Residue swaps in a nanobody against Spore-associated protein A

The target is Spore-associated protein A: MPQFKRLGSVAAVVGMTAAGMIATTGTAQAASYNGGCGSGYSVIGSKDVGDGTAYITYNSSNGYNCVVTVSDTPGTAMYLDARLRIHRTDAVWKANEYDAGTFKYYAGPVYIKAVDTCVDYGGSAGNASYIQINYGVHCG

The starting nanobody, numbered sequentially rather than by an antibody scheme: QLQLVESGGGLVQAGGSLRLSCTASGSTGYMGWFRQGPGKEREFVAVINVGSGATYYVDSVKGRFTISRDNAKNTLYLQMNSLKSEDTAVYYCAAIDREERKGWYWGKGTRVTVSS

Folding the sequences together gives this model.
């Protein structure tokens, strides 16, 4: 599992502790959307991708979707991978459908216009060999 | 700290062309152009992933605007052809640091005015 325990995400009100240390009574911290897609984009979904979370966002003014993958440990370099494409069944991701590397905060943004069209999105945090994707989602 | 300096704005007649330039002071992962028209929110125009070369355009500029960069000069360009009055805006160069990925850094902007 990623650095943040799944039970903390389910059982408790998630909050950022001030020190990054144990400042609260046992609540695990999870990454949250960081605005990496820029202004006008609002979160419409997320996926746990290991040591971080892929967020899919949408801008209703231009019909664009955008994905970032945000680290659970901001400031610490790790492998991060953000992916977004129009839904299809082949295993190949084109160069404009992902952003990947060793980053301190997030991977992305990856943009695609997808009005009334299903997309595939996700990525990875912490493990370049394990890319996790929600296929055929957000179709409308 | 990443710094961005734009140039190339000006007054042009509808149907004309302009080329915007932006030089970055450091290593970039993404670069792009955003614009803010009178009384409007800043909007996405064109973005390039510096590593992969992938480009993204808002639909209203596709086929008219081309984003490109010169790696040796660390300079981003926006070639703007077939300009329309609706393209009138302050154009901002923007970039994301290559490694940090903390958010967008912004230039001070360059004004483009398209007269009919």

All structures and outcomes here are computed predictions, and none comes from an experiment.

Trial 1 makes the swaps N49→D and G103→A in the binder. N49 hydrogen-bonds to target D99, and G103 only grazes target Y106. The variant ranks far lower than the starting design, which remains the incumbent. No reliable pose emerges. Repulsion between two aspartates is a plausible cause, though the alanine may contribute.

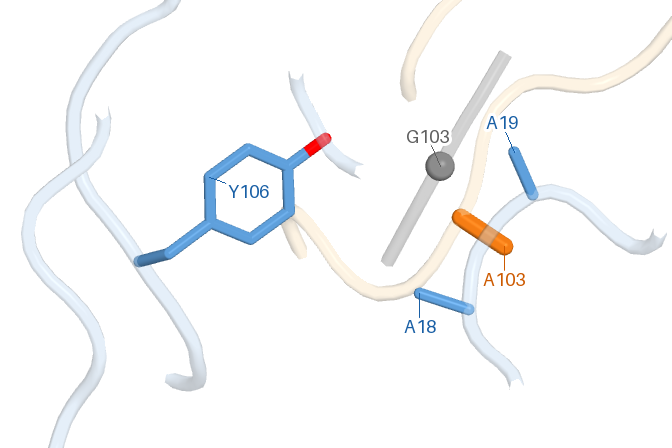
G103→A with target Y106, showing the old side chain in gray, the new one in orange and target residues in blue. Only one of the repeated predictions is pictured each time, with dashes for its possible hydrogen bonds; a bond that most other predictions lack is treated as absent in the text.

Trial 2 pairs Y30→N with S52→R. Binder Y30 lies against target D99, G108 and P109 and hydrogen-bonds to the P109 backbone, while S52 brushes target A95. Predicted affinity falls sharply, and the binder cannot be placed with confidence. Asparagine may be too small and polar to replace the ring.

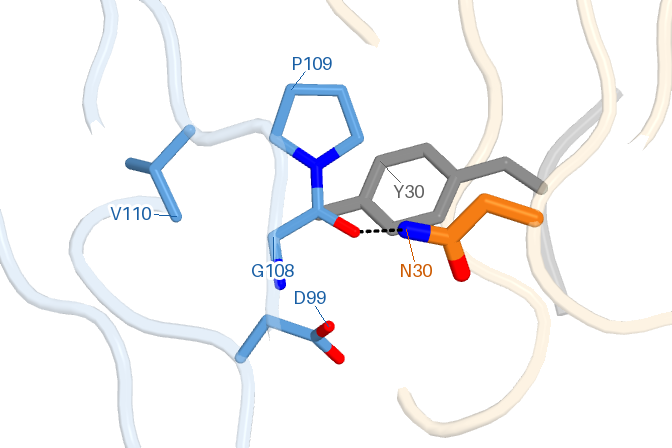
Y30→N with target D99, G108 and P109.

Trial 3 tries Y30→R, replacing the same ring, with A54→Q, where the alanine rests on target N96. The result is far inferior by the score, and its pose is uncertain. Arginine might have paired with target D99, but a flexible, charged chain may substitute poorly for a flat ring.

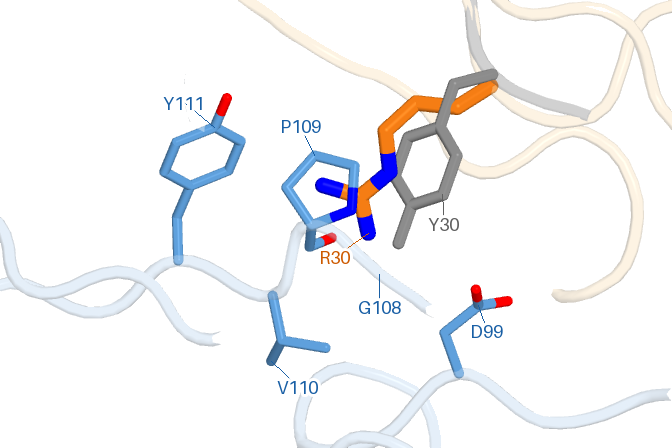
Y30→R, laid onto the earlier design's pose, with target D99, G108 and P109.

Trial 4 combines S52→T, beside target A95, with Y56→L. Binder Y56 contacts target Y111 and hydrogen-bonds to the backbone of target N96. This variant ranks lower and has no dependable pose. Leucine lacks both the aromatic ring and the hydroxyl, which could explain the loss.

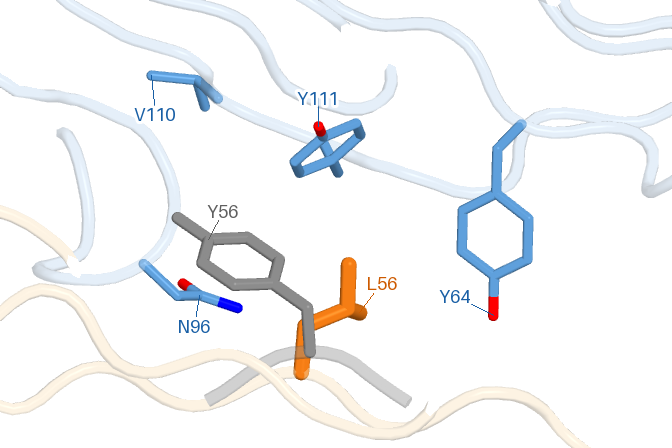
Y56→L with target Y64, N96 and Y111.

Trial 5 introduces R101→I and K102→R. Binder R101 forms a salt bridge with target D99, touches target F103 and Y106, and hydrogen-bonds to the target G108 backbone. Binder K102 leans on target Y105. Predicted affinity rises greatly, and both swaps enter the incumbent.

Binder I101 now lies on target Y105, and R102 hydrogen-bonds through its backbone to target Y106. Binder R98 takes over the salt bridge to target D99 and the contact with F103, while binder Y56 gains target V110. Binder E100 loses its salt bridge to target K104, and binder D59 its packing against target K113. The loop seems to settle into a better arrangement, with a hydrophobic group on the tyrosine and the aspartate still paired.

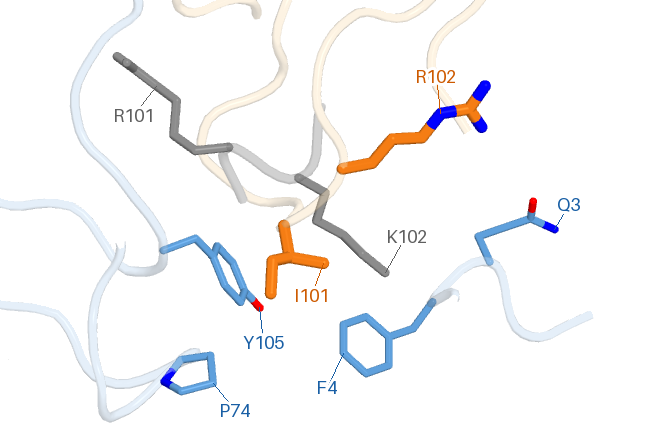
R101→I and K102→R with target P74 and Y105, the old binder laid onto the new pose.

Trial 6 makes I96→L and R98→N. Binder I96 sits against target Y106 and P109, and R98 engages target D99 and F103. The variant ranks far below the incumbent, without a trustworthy pose. Asparagine has neither arginine's charge nor its reach, and leucine's different branching may also fit poorly.

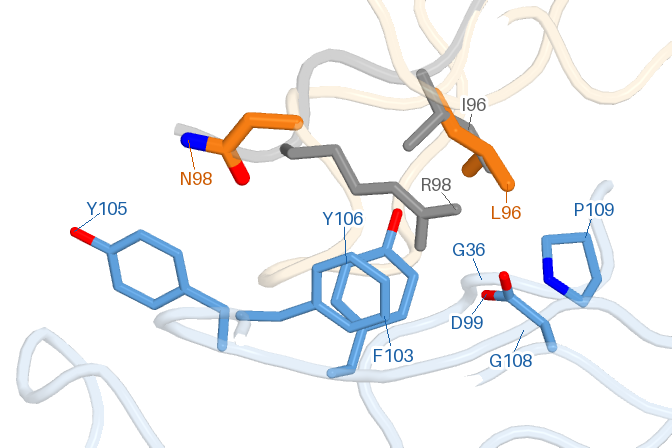
I96→L and R98→N, laid onto the earlier design's pose, with target D99, F103, Y106 and P109.

Trial 7 joins E100→I to I101→Y. Binder E100 skims target Y105 and Y106, while I101 rests on Y105. By the score, the pair is far inferior. The pose is unresolved, so crowding by the larger tyrosine is only a guess.

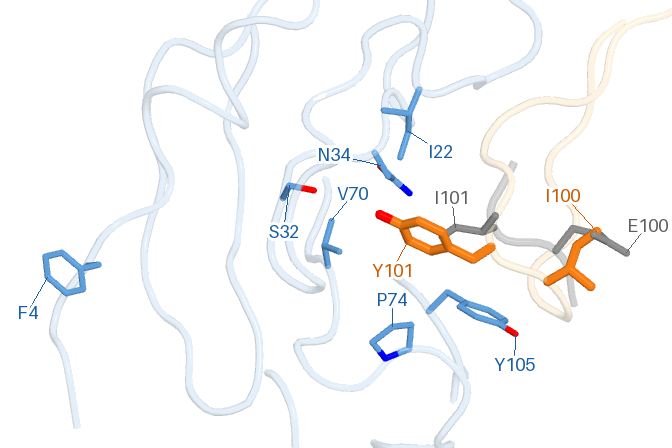
E100→I and I101→Y with target N34, P74 and Y105.

Trial 8 tests Y30→L and W104→Y. Binder Y30 covers target D99, G108 and P109. Binder W104 also touches P109 and hydrogen-bonds to target Y111 and the target G36 backbone. Predicted affinity falls steeply, and no convincing pose is found. Shrinking both side chains probably leaves the surface around the proline poorly covered.

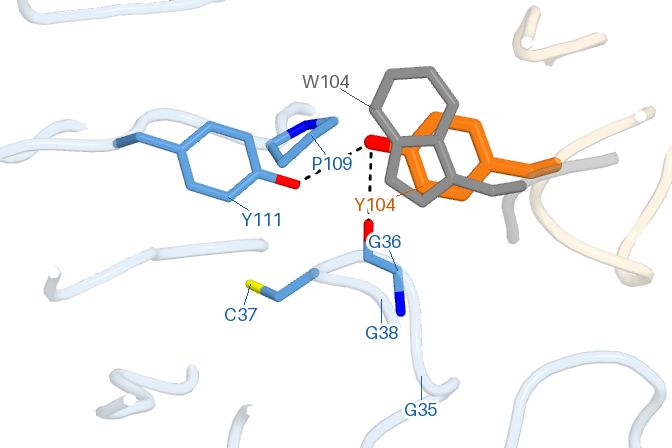
W104→Y with target G36, P109 and Y111.

Trial 9 makes N49→Y and Y56→F. Binder N49 hydrogen-bonds to target D99, and Y56 bonds to the target N96 backbone while touching N96, V110 and Y111. The design ranks far lower. Y49 now contacts target N96 and V110 and bonds to the Y111 backbone, F56 meets target Y64 and Y111, and binder A54 gains target A95. These contacts apparently cannot make up for the original hydrogen bonds.

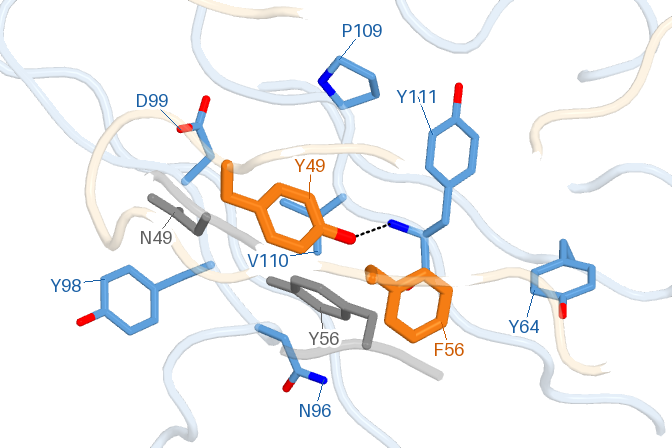
N49→Y and Y56→F with target Y64, N96, D99, V110 and Y111.

Trial 10 pairs E99→V with R102→Y. Binder E99 forms a salt bridge with target K104, and the R102 backbone bonds to target Y106. There is a large fall in predicted affinity, with no reliable placement. Valine cannot keep the salt bridge, but the tyrosine could equally be disturbing the loop.

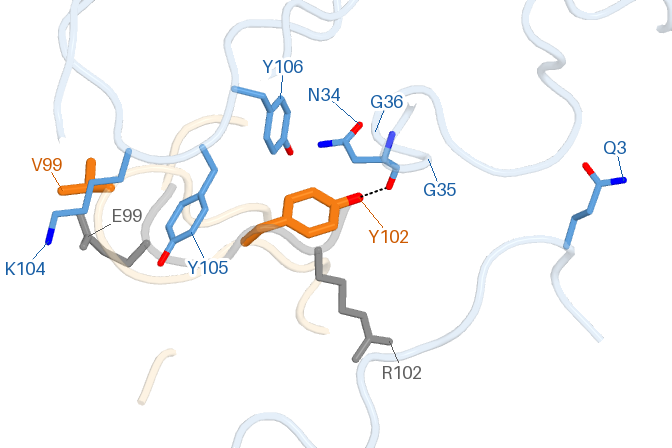
E99→V and R102→Y with target K104, Y105 and Y106.

Trial 11 applies E99→L and E100→H to the glutamate paired with target K104 and its neighbour, which grazes target Y105 and Y106. The variant ranks about level, and the incumbent stays. L99 lies against target K104, and their backbones hydrogen-bond. H100 touches target F103 and Y106 and bonds to the backbones of Y105, Y106 and G108. Meanwhile, binder R98 loses target D99 and F103, and I101 shifts from target Y105 to K104. Gains and losses seem to cancel, suggesting that the salt bridges can be traded for other contacts.

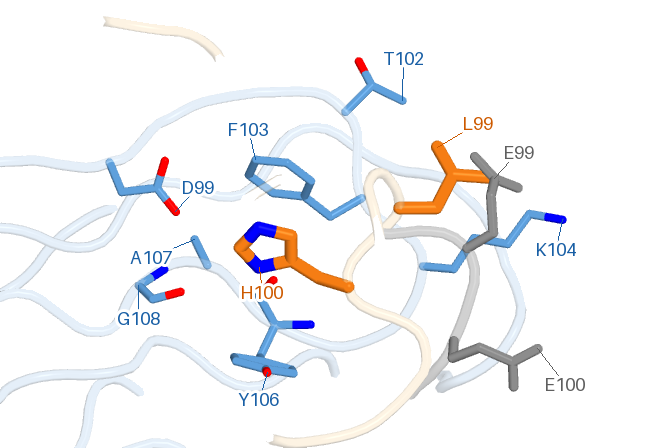
E99→L and E100→H with target F103, K104, Y106 and G108, the old binder laid onto the new pose.

Trial 12 makes Y30→M and I96→M. Both old residues touch target P109, with Y30 also on target D99 and G108, and I96 on target Y106. The outcome is far inferior by the score. The methionines keep those neighbours and M96 adds target G36, but the hydrogen bond to P109 goes. Binder V58 also loses target Y64, and W104 loses target P109. Flexible chains may support this interface less well than a ring and a branched side chain.

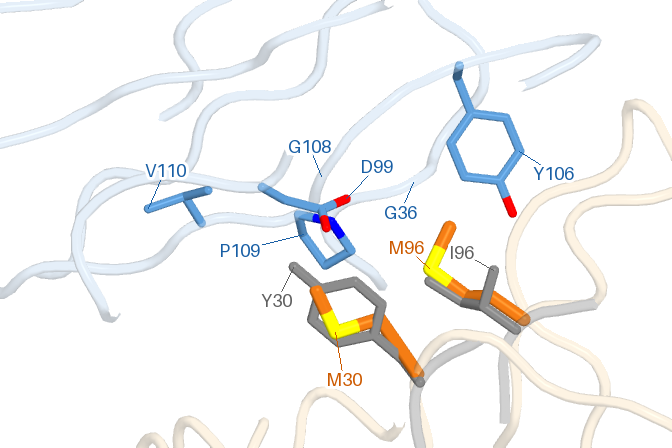
Y30→M and I96→M with target G36, D99, Y106 and P109.

Trial 13 makes Y30→F alone, removing the hydroxyl from a residue that hydrogen-bonds to the target P109 backbone. Predicted affinity rises, and F30 joins the incumbent. The ring still covers target D99, G108 and P109, so the bond is dispensable in the model. Perhaps it never repaid the cost of taking the hydroxyl out of water.

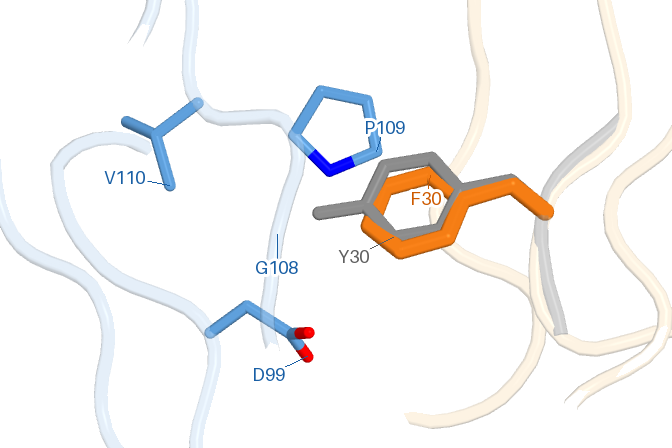
Y30→F with target D99, G108 and P109.

Trial 14 combines A54→V and G103→P. Binder A54 touches target N96, while G103 makes only glancing contact with target N34, G35, G36 and Y106. The variant is superior by the score and becomes the incumbent. V54 spans target A95 and N96, and P103 rests on target G35, although the backbone bonds from binder I101 to target N34 and from binder R102 to target Y106 disappear. Valine may fill space better, or proline may stiffen the loop, but neither swap is tested alone.

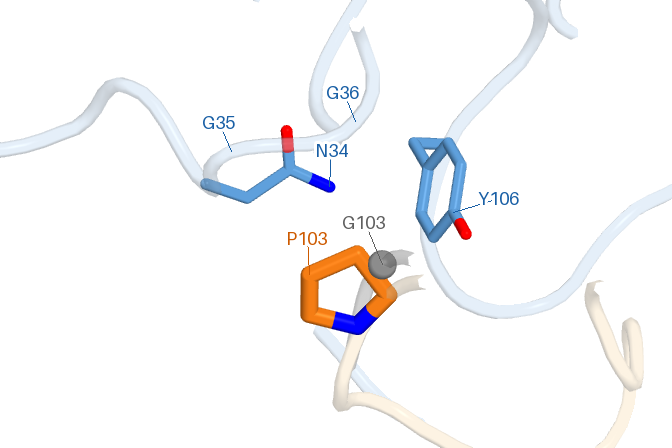
G103→P with target N34, G35, G36 and Y106.

Trial 15 tries E99→K and P103→T. Binder E99 lies against target K104 in a salt bridge, and P103 touches target G35. The pair ranks far lower. K99 only brushes target K104 and Y105. T103 contacts target N34, G35, G36 and Y106, and binder R98 gains Y106, but binder W104 loses target P109. Repulsion between the lysines and a looser loop are both plausible causes.

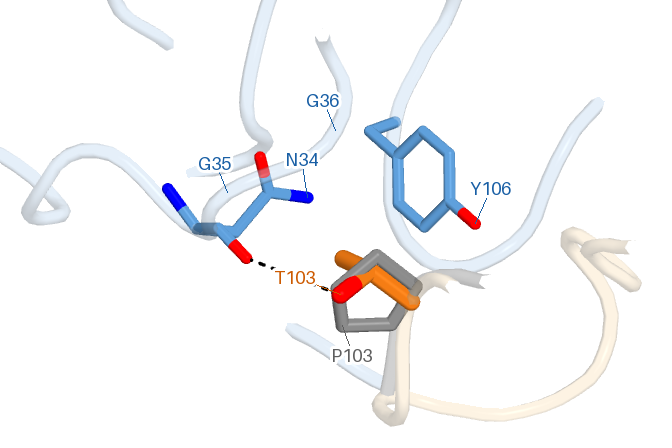
P103→T with target N34, G35, G36 and Y106.

Trial 16 makes F30→L and R98→Q. Binder F30 covers target D99, G108 and P109, while R98 pairs with D99 and touches target F103. Predicted affinity falls a long way, and the pose is uncertain. Losing both the ring and the positive charge beside that aspartate is the likely reason.

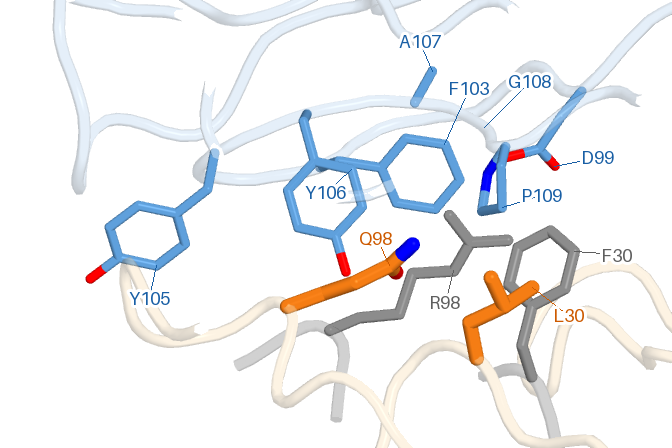
F30→L and R98→Q with target D99, F103, G108 and P109.

The best design is the incumbent from trial 14, carrying Y30→F, A54→V, R101→I, K102→R and G103→P. It ranks far higher than the start, and its interface is confidently predicted.

Its sequence is: QLQLVESGGGLVQAGGSLRLSCTASGSTGFMGWFRQGPGKEREFVAVINVGSGVTYYVDSVKGRFTISRDNAKNTLYLQMNSLKSEDTAVYYCAAIDREEIRPWYWGKGTRVTVSS

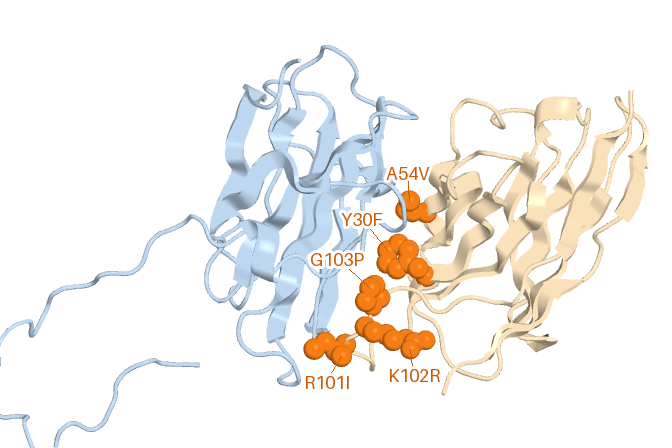
The whole final complex, with the target pale blue, the binder pale orange and the side chains that differ from the start as orange spheres.

Against this target, the predictions favor an aromatic ring at binder position 30, preferably phenylalanine, over target D99, G108 and P109, with binder I96 and W104 also around that proline. They favor giving target D99 a neutral hydrogen-bond partner at binder position 49 and an arginine at 98, and keeping binder Y56 against target N96, V110 and Y111. Binder E99 suits target K104, although leucine is tolerated there alongside H100. Compact hydrophobic residues at binder positions 54, 101 and 103, together with R102, complete the preferred set.

The predictions disfavor non-aromatic residues at binder position 30, like charges facing target D99 or K104, and shorter neutral replacements for binder R98. Only Y30→F is tested in isolation, so the other preferences are inferences from paired swaps.